Interviewer: How does an antibody grip a surface that mixes exposed hydrophobic side chains with charges of both signs? That is the problem posed by this site on a DUF5666 domain-containing protein from Hyalangium.

The target sequence is: MGTLGLVSMPALAQEPPAEVRSLREVSGPITAVNLRGGTVTVELEQANERVELRVDGDTTIFLPGRTGHLADLKAGQRVRAAYEPRERIWVAQWIELLEP

The starting antibody Fv is: VH: EVQLQESGPSLVKPSQTLSLTCSVTGDSVSSDDWSWIRKFPGNKLEYMGYIDYDGDTYYHPSLKSRISITRDTSKNQYYLQLNSVTTEDTATYYCARKNLKYWGQGTSVTVSS VL: DIVLTQSPATLSVTPGDSVSLSCRASQSIRFYVHWYQQKSHESPRLLIKYALELQSGIPSRFSGSGSGTDFTLSINSVETEDFGMYFCQQSFSFPATFGGGTKLEIK

Computed backbone of the complex, before any changes:
């Protein structure tokens, strides 16, 4: 009699890629806001690195007590943001303005 | 504006494969992520899975052995195949952009002898 | 999978009443909750994204609140077109899951 090794083999059918993509979170001060290009650049804490995030109509911007738009953000403000790492374009899913 | 439309058979026999097509206009299938969702009798919604902009797929664990989502970027369509259906697969099937803002109208599928 | 429990299952009201619909998650989902309306013979319509963000074209009588595990959709002064099903959905972890729904019906 077989062991529970007779459980259906997961690879027998069409097995999808093993990993589900997850959001990456970053935080730090905004170094640039490009309203016409729809981008915000954030300096990574404790690193001399910057990440440029695309902000589009599907990006949720959290302000204290409400939601807002890219125009409400300024260089020098501190934010937390989440994006999906994509090959060429990092699109922000949300950006949260942190209280000063 | 992004629009999605499901098409396919409304009646499928048990043990057969359910095949549905989603036609997308107003956006490119290759530039975003696209989902299939179904609603069972009794108003229960189940997220079945999605295909991402790279063509990688992610499936609900309970469907993983039977489901396939594929796309044809030249036709701007993506597809659902669900193998070995039973009457429990009777539902309204929706295609939707992954962020679930844009949905198709839904297509009712009955699995019956 | 993350279970979303919606209550009440059915809410019977008169137009003009204000109501709150509850969605409770089996674990913290922070603010990764979204609310949908589905009327008979229609597809779901996104109302609120990320617990708080009212979507374009949705009347201002709709609002969302909550974080962590307890979330609320509020409708101030229900109108006749608001009757139908309401679902919450989480996007915190895959697979996405939906609550069982609240039916808003006329008393």
């Amino acid at each position: 009699m077989g062991t529970l090794g007779l459980v259906s083999m997961p690879a027998l059918a069409q097995e999808p890629p093993a990993e589900v993509r997850s959001l990456r979170e970053v935080s730090g001060p905004i170094t640039a806001v490009n309203l016409r290009g729809g981008t915000v650049t954030v300096e990574l804490e404790q690193a001399n690195e910057r990440v440029e995030l695309r902000v589009d109509g599907d990006t949720t911007i959290f302000l204290p007590g409400r939601t807002g738009h890219l125009a409400d953000l300024k260089a020098g403000q501190r934010v937390r943001a989440a994006y999906e790492p994509r090959e060429r374009i990092w699109v922000a899913q949300w950006i949260e303005l942190l209280e000063p | 504006e992004v629009q999605l439309q499901e098409s396919g058979p409304s009646l499928v026999k048990p043990s057969q494969t359910l095949s549905l097509t989603c036609s997308v206009t107003g956006d490119s299938v290759s530039s975003d992520d696209w989902s299939w969702i179904r609603k069972f009798p009794g108003n229960k919604l189940e997220y079945m899975g999605y295909i991402d902009y790279d063509g990688d797929t992610y499936y609900h664990p309970s469907l993983k052995s039977r489901i396939s989502i594929t796309r044809d970027t030249s036709k701007n369509q993506y597809y659902l195949q669900l193998n070995s259906v039973t009457t429990e697969d009777t539902a309204t099937y929706y295609c939707a952009r992954k962020n679930l803002k844009y949905w198709g109208q839904g297509t009712s599928v009955t699995v019956s002898s | 999978d993350i279970v979303l429990t919606q209550s009440p299952a059915t809410l019977s009201v008169t137009p003009g009443d204000s109501v709150s619909l509850s969605c409770r998650a089996s674990q913290s989902i922070r603010f990764y909750v979204h609310w949908y309306q589905q009327k008979s013979h229609e597809s779901p319509r996104l109302l609120i994204k990320y617990a708080l963000e009212l979507q374009s074209g949705i009347p201002s009588r709709f609002s969302g609140s909550g974080s962590g595990t307890d979330f609320t959709l509020s409708i101030n002064s229900v109108e006749t077109e608001d009757f139908g099903m309401y679902f919450c959905q989480q996007s915190f972890s895959f697979p996405a899951t939906f609550g069982g729904g609240t039916k808003l019906e006329i008393k």

Designer: It has to cover the greasy parts while giving buried polar groups a partner. At the start, light-chain aromatics lie against the target's Phe62 and Trp94, while charged residues pair with its Arg21, Glu25, Glu84 and Arg86. Antibody residues carry H: or L: for heavy or light chain, target residues have no prefix, and numbering is sequential along each chain. Every structure and binding outcome here is computed, and none is measured.

Interviewer: I only have budget for replacements predicted to improve binding. Does H:D33N/L:Y50F/L:F94W qualify?

Designer: It doesn't; predicted binding goes down. Neutralizing H:Asp33 in CDR-H1 removes a like charge near Glu84 but also a salt bridge to Arg86. In CDR-L2, L:Phe50 keeps the tyrosine's contact with Trp94 and picks up Gln93, but leaves Thr60 and Phe62. L:Trp94 newly reaches Val20, and the pose shifts. The losses may outweigh the gains, though no single replacement can be blamed.

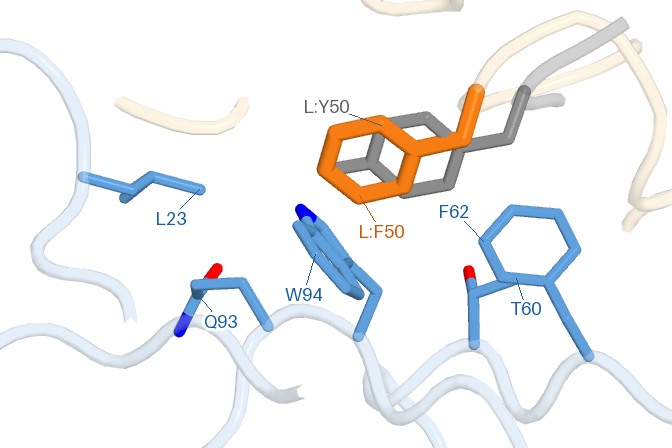
L:Y50F beside Leu23, Thr60, Phe62, Gln93 and Trp94, with the old side chain gray, the new one orange and target residues blue. The close-ups each come from a single predicted structure, whose polar contacts are dashed; some don't hold up in repeat predictions, and the text doesn't count them.

Interviewer: Tell me if L:E53D compromises predicted binding.

Designer: It doesn't; the prediction strengthens. Like the glutamate, L:Asp53 in CDR-L2 hydrogen-bonds to Thr60 and rests against it, and it now touches Thr67 too. The shorter acid probably fits these small polar residues more snugly. This becomes the running best.

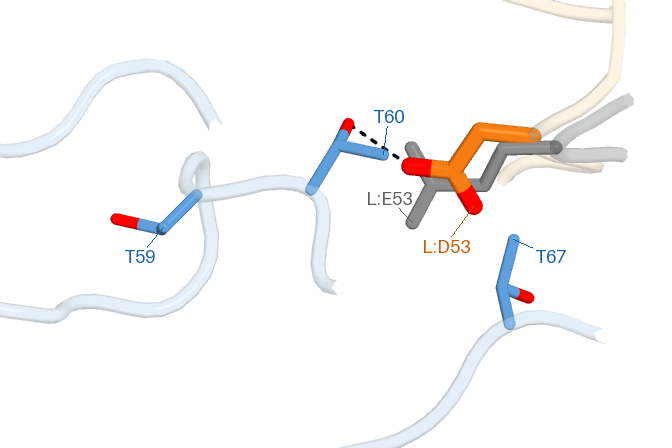
L:E53D with Thr59, Thr60 and Thr67.

Interviewer: Would you expect H:Y53W/L:S93Y to loosen the hold on the target?

Designer: No, the modelled hold tightens. In the running best, H:Tyr53 of CDR-H2 lies against Arg86. Tryptophan spreads across Pro85, Arg86 and Glu87 and hydrogen-bonds to the Pro85 backbone, as its indole NH allows. In CDR-L3, L:Ser93 only grazes Ala18, whereas tyrosine settles on Val20. The pose shifts, giving up contacts with Pro16 and Pro17 but letting the backbones of L:Ser91 and L:Phe92 bond to Ser22. Both replacements are carried forward, with the credit unresolved.

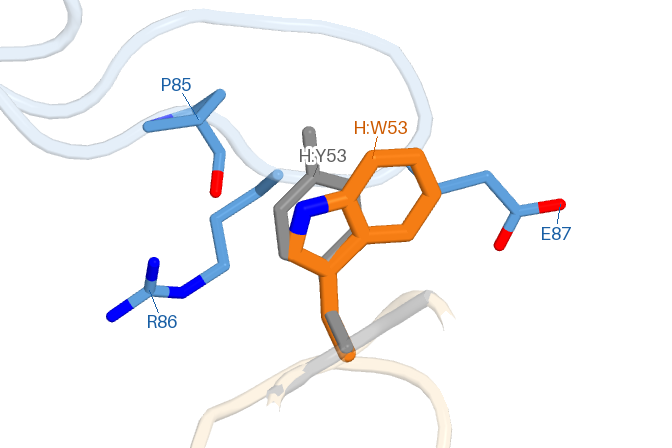
H:Y53W with Pro85, Arg86 and Glu87, the old binder overlaid on the new pose.

Interviewer: True or false: relative to the running best, L:F31V/L:Y32S/L:Y93F would favor binding in the model.

Designer: False; it is predicted to disfavor binding. In CDR-L1, L:Phe31 covers Phe62 and Trp94, but valine reaches only Phe62. L:Tyr32 lies on Leu23 and Trp94 and hydrogen-bonds to Glu25 and Trp94, while serine makes no lasting contact. L:Phe93 stays on Val20, and the shifted pose brings L:Leu52 against Thr67. I suspect the uncovering of Trp94 matters most.

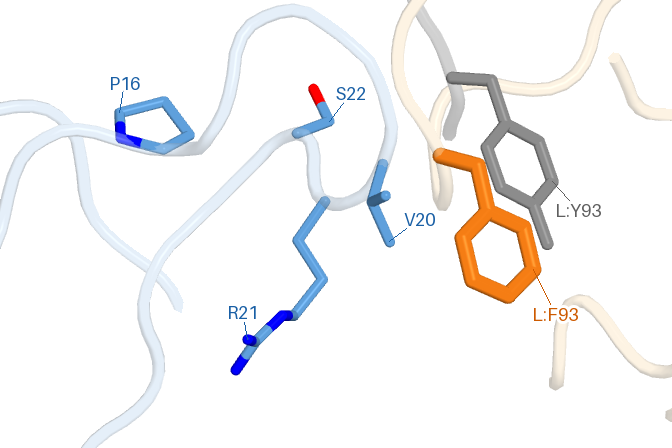
L:Y93F with Pro16, Val20, Arg21 and Ser22.

Interviewer: Does H:D33K cost us anything in predicted binding?

Designer: Yes, some is lost. Reversing the charge looks reasonable near Glu84, and the lysine does form a salt bridge, with Glu87. But the bridge to Arg86 goes, and as the pose moves, H:Asp32 also loses Arg86 and H:Trp53 loses Pro85. The new ion pair apparently cannot repay that disruption.

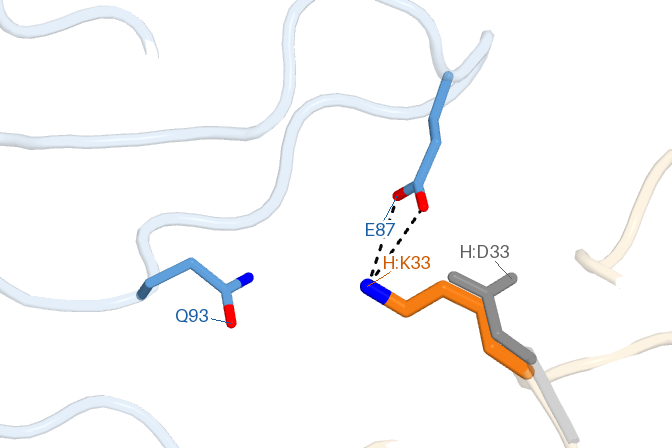
H:D33K with Glu87 and Gln93, the old binder overlaid on the new pose.

Interviewer: Does the L:R30V variant lose predicted affinity?

Designer: Yes, computed affinity falls. L:Arg30 in CDR-L1 forms a salt bridge with Glu25, despite sitting near Arg21. Valine is short and uncharged and finds no steady partner. The pose shifts, breaking the L:Tyr32 bond to Glu25 and the CDR-L3 backbone bonds to Ser22, so the arginine may help position its neighbors.

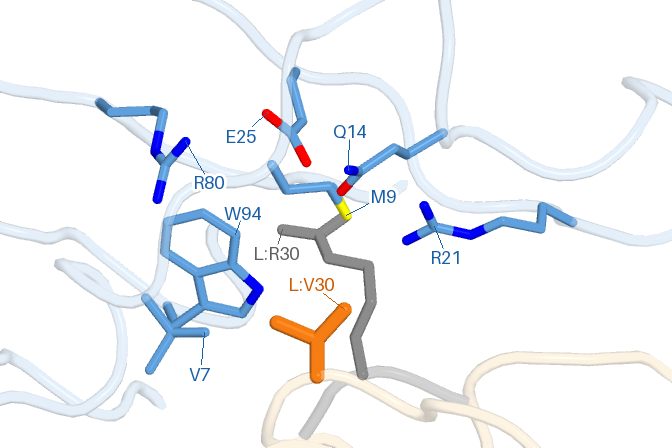
L:R30V with Val7, Met9, Gln14, Arg21, Glu25, Arg80 and Trp94.

Interviewer: On my budget, does H:N99H/L:P95A qualify as a predicted improvement?

Designer: It doesn't; modelled binding drops. In CDR-H3, H:Asn99 brushes Asp58, and histidine merely brushes Gln93 instead. Neither proline nor alanine at L:95 holds a target contact here. The pose shifts and H:Trp53 comes away from Pro85, but the replaced residues' own contacts don't explain the result.

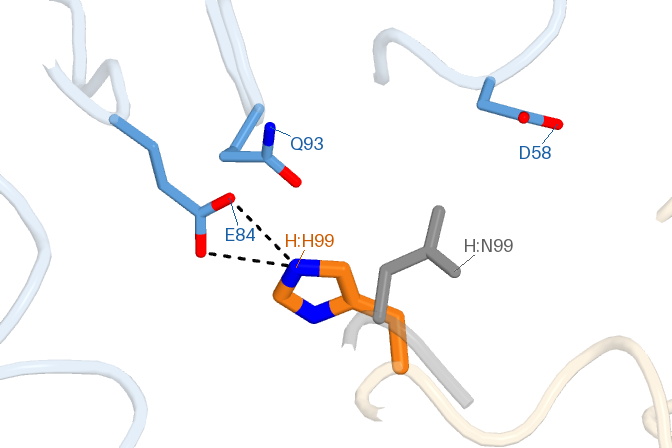
H:N99H with Asp58, Glu84 and Gln93.

Interviewer: Tell me if H:D33E/L:F92Y/L:Y93T compromises the predicted binding.

Designer: Yes, the model has it compromised. L:Tyr92 preserves the phenylalanine's packing on Arg21 and backbone bond with Ser22, and L:Thr93 still touches Val20. H:Glu33, however, loses the Arg86 salt bridge and sits near the like-charged Glu87. In the altered pose, H:Asp32 releases Arg86 and H:Trp53 releases Pro85. The longer acid may fit poorly, though this step doesn't isolate it.

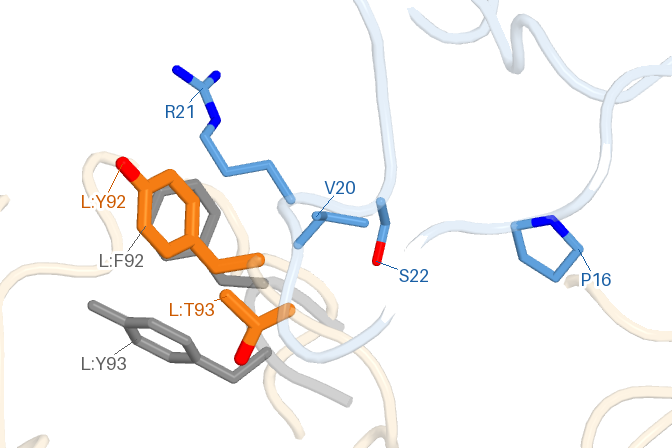
L:F92Y and L:Y93T with Pro16, Val20, Arg21 and Ser22.

Interviewer: Would you expect H:W53H to loosen the hold?

Designer: Yes, it loosens in the prediction. Histidine touches and hydrogen-bonds to Arg86, but gives up tryptophan's contacts with Pro85 and Glu87. The pose moves, and the light chain loses contacts with Arg21, Ser22 and Leu23. This suggests the target loop suits a broad ring, and that a hydrogen bond alone is no substitute.

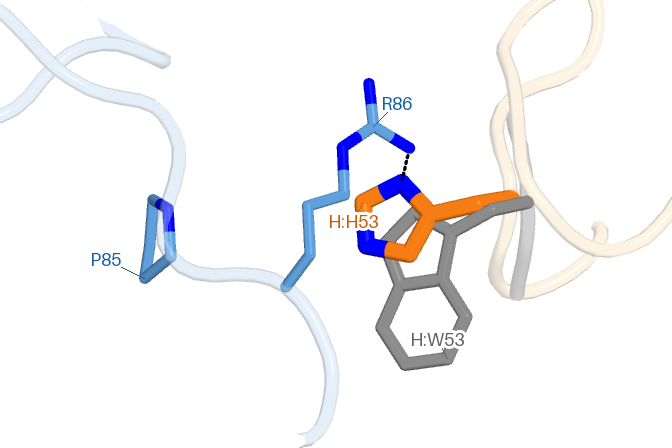
H:W53H with Pro85 and Arg86, the old binder overlaid on the new pose.

Interviewer: True or false: L:Y32L/L:Y50F would be predicted to favor binding over the running best.

Designer: False; predicted binding is far weaker. L:Phe50 keeps the tyrosine's packing on Thr60, Phe62 and Trp94. L:Leu32 keeps neither the packing on Leu23 and Trp94 nor the hydrogen bonds to Glu25 and Trp94, and L:Tyr93 slips off Val20 as the pose changes. L:32 is the likelier cause: leucine is hydrophobic but lacks tyrosine's reach and hydroxyl.

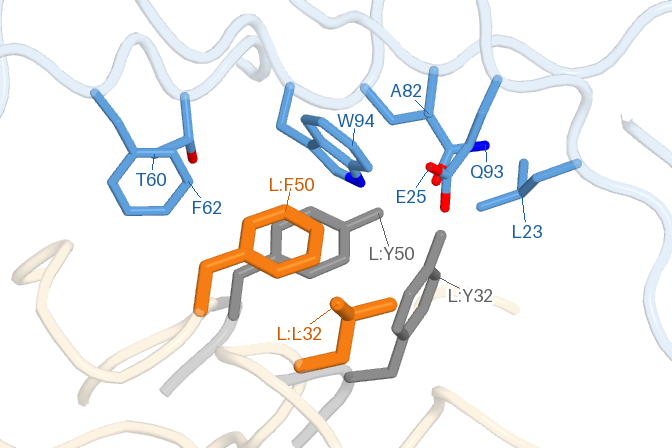
L:Y50F and L:Y32L with Leu23, Glu25, Thr60, Phe62, Ala82, Gln93 and Trp94.

Interviewer: Does L:F31T/L:F92I cost anything in modelled binding?

Designer: Yes, predicted binding suffers. Threonine at L:31 abandons both Phe62 and Trp94. Isoleucine at L:92 only skims Val20 and Arg21, without the phenylalanine's packing or its backbone bond to Ser22. The pose also draws H:Trp53 off Pro85. Both replacements swap a flat ring for a shorter, branched side chain, and either could be responsible.

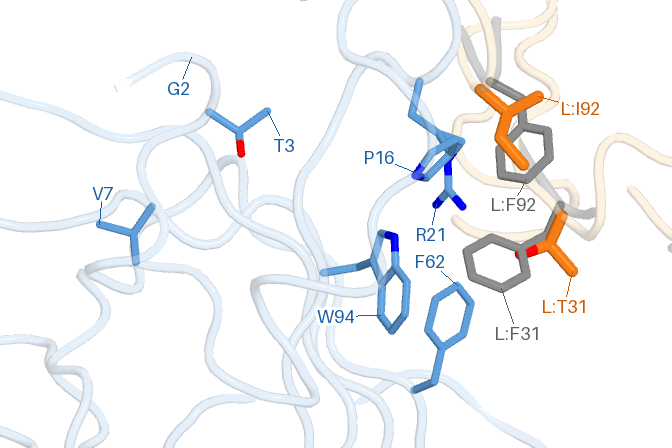
L:F92I and L:F31T with Gly2, Thr3, Val7, Pro16, Arg21, Phe62 and Trp94.

Interviewer: Does the L:Y93R variant lose affinity in the model?

Designer: Yes, predicted affinity is lost. Arginine lies against Ala18 rather than Val20. With the accompanying shift, L:Ser91 loses Ser22, L:Phe92 loses Arg21 and H:Trp53 loses Pro85. A flexible, charged chain seems to seat CDR-L3 less well than the tyrosine ring.

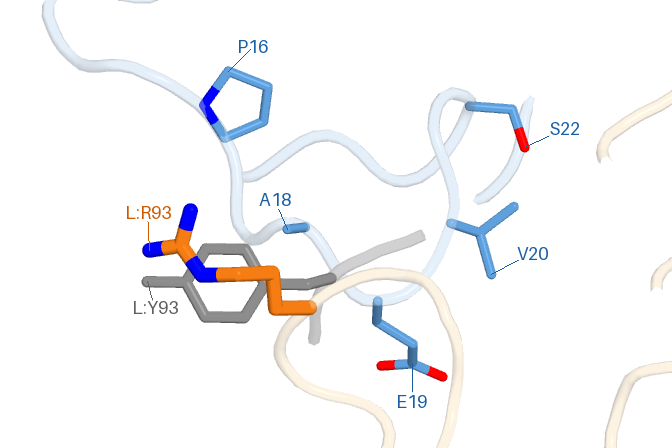
L:Y93R with Pro16, Ala18, Glu19, Val20 and Ser22.

Interviewer: My budget still covers only predicted gains. Does H:D32Q qualify?

Designer: It doesn't; predicted binding is about flat. H:Asp32 in CDR-H1 has a salt bridge with Arg86, which glutamine reduces to a glancing touch. That bridge may contribute little, since pairing charges also means stripping water from them. The running best stays.

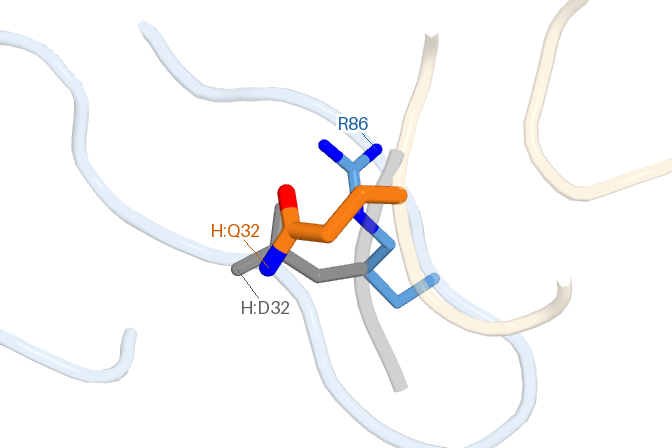
H:D32Q with Arg86.

Interviewer: Tell me if H:Y58F/L:F94E/L:P95A compromises binding in the prediction.

Designer: It doesn't; computed binding strengthens. L:Phe94 only grazes Val20 and Ser22, whereas glutamate rests on Val20 and forms a backbone-to-backbone hydrogen bond with it. L:Ala95 meets Ala18 where proline had no contact, and L:Phe92 gains further backbone bonding to Ser22. In CDR-H2, H:Tyr58 has no steady contact by now, and phenylalanine just brushes Pro17.

Removing proline may let CDR-L3 settle along the target, but L:P95A also appears in a weaker prediction alongside H:N99H, so I can't credit it alone. All three replacements enter the running best.

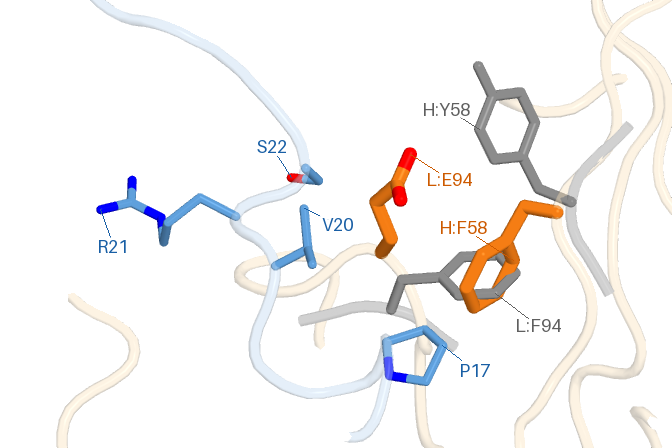
L:F94E and H:Y58F with Pro17, Val20, Arg21 and Ser22.

Interviewer: Would you expect H:D32Y to loosen the hold?

Designer: No, the predicted hold is about unchanged. Tyrosine makes no lasting contact, and both H:32 and H:Asp33 lose their bridges to Arg86. H:Asp33 now sits near Glu87 instead of Glu84. H:Trp53 moves its backbone hydrogen bond from Pro85 to Arg86 and reaches Arg88, which may compensate. As with glutamine, the acid at H:32 looks dispensable, though the replacement isn't kept.

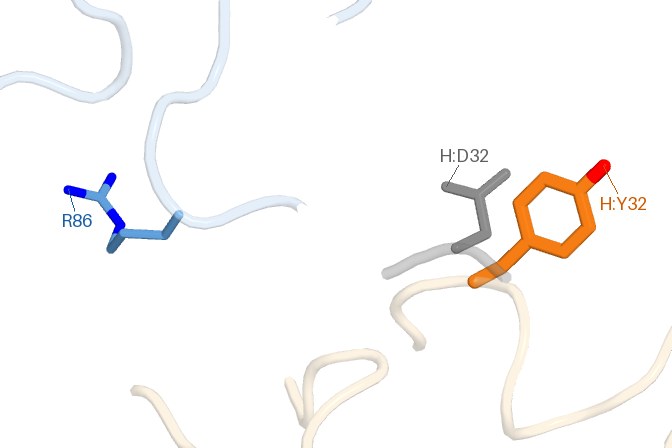
H:D32Y with Arg86.

Interviewer: True or false: relative to the running best, H:R97E would favor predicted binding.

Designer: False; the model disfavors it. H:Arg97 in CDR-H3 forms a salt bridge with Asp58, while glutamate only skims Arg86. H:Asn99 gains a hydrogen bond to Glu84 and H:Lys101 settles against Asp58, but L:Phe92 loses a bond to Ser22. Positive charge probably suits a loop facing these acids.

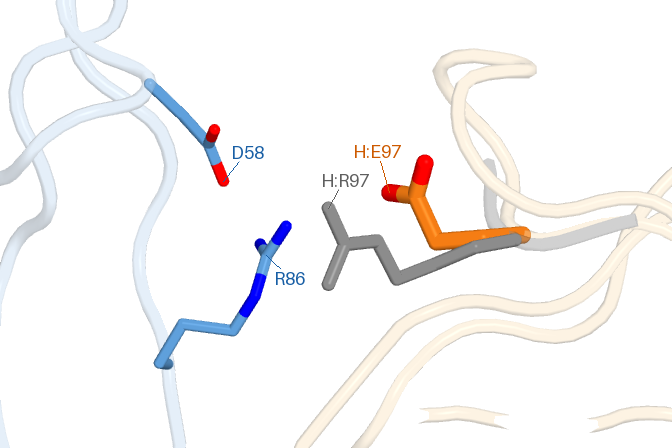
H:R97E with Asp58 and Arg86.

Interviewer: Does L:Y93M cost us any predicted binding?

Designer: Yes, modelled binding declines. In the running best, L:Tyr93 spans Ala18, Glu19, Val20 and Arg21, and methionine retains only Glu19. L:Ser91 loses Ser22, L:Phe92 loses Arg21, and H:Asp33 loses Arg86. Together with the arginine result, this suggests that length or hydrophobicity alone cannot replace the ring.

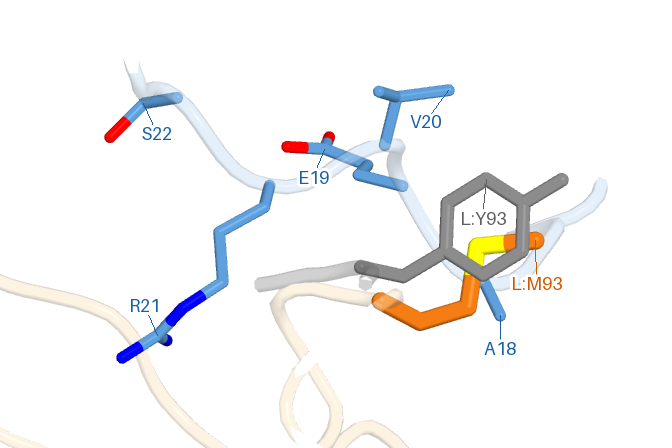
L:Y93M with Ala18, Glu19, Val20, Arg21 and Ser22.

Interviewer: Which design comes out best overall?

Designer: The one carrying H:Y53W/H:Y58F/L:E53D/L:S93Y/L:F94E/L:P95A. It is predicted to bind far better than the start, with a confidently modelled interface.

Its sequence is: VH: EVQLQESGPSLVKPSQTLSLTCSVTGDSVSSDDWSWIRKFPGNKLEYMGYIDWDGDTFYHPSLKSRISITRDTSKNQYYLQLNSVTTEDTATYYCARKNLKYWGQGTSVTVSS VL: DIVLTQSPATLSVTPGDSVSLSCRASQSIRFYVHWYQQKSHESPRLLIKYALDLQSGIPSRFSGSGSGTDFTLSINSVETEDFGMYFCQQSFYEAATFGGGTKLEIK

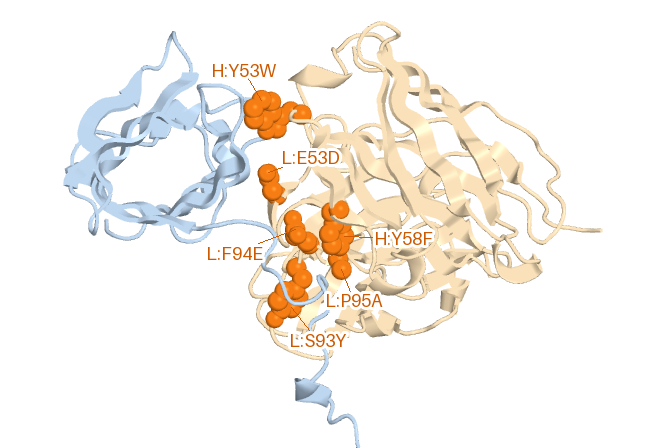
The whole final complex, with the target pale blue, the binder pale orange and side chains that differ from the start as orange spheres.

Interviewer: So what does this target want from a binder?

Designer: The predictions favor aromatic cover over the strand residues Phe62 and Trp94, supplied by L:Phe31, L:Tyr32 and L:Tyr50. L:Tyr32 both packs and hydrogen-bonds, though the evidence for these three comes from combined replacements. Beside them, the short acid L:Asp53 suits Thr60 and Thr67.

On the target's loops, they favor broad rings: H:Trp53 across Pro85 to Glu87, and L:Tyr93 along Ala18 to Arg21, with the CDR-L3 backbone bonded to Val20 and Ser22. Among the charges, they favor L:Arg30 facing Glu25 and H:Arg97 facing Asp58. Aspartate remains the best-supported choice at H:33, while H:32 is tolerant.

They disfavor shrinking the contact aromatics, putting flexible chains at L:93, removing the charge at L:30, and reversing it at H:33 or H:97. A new contact appears worthwhile only if the rest of the interface stays well seated.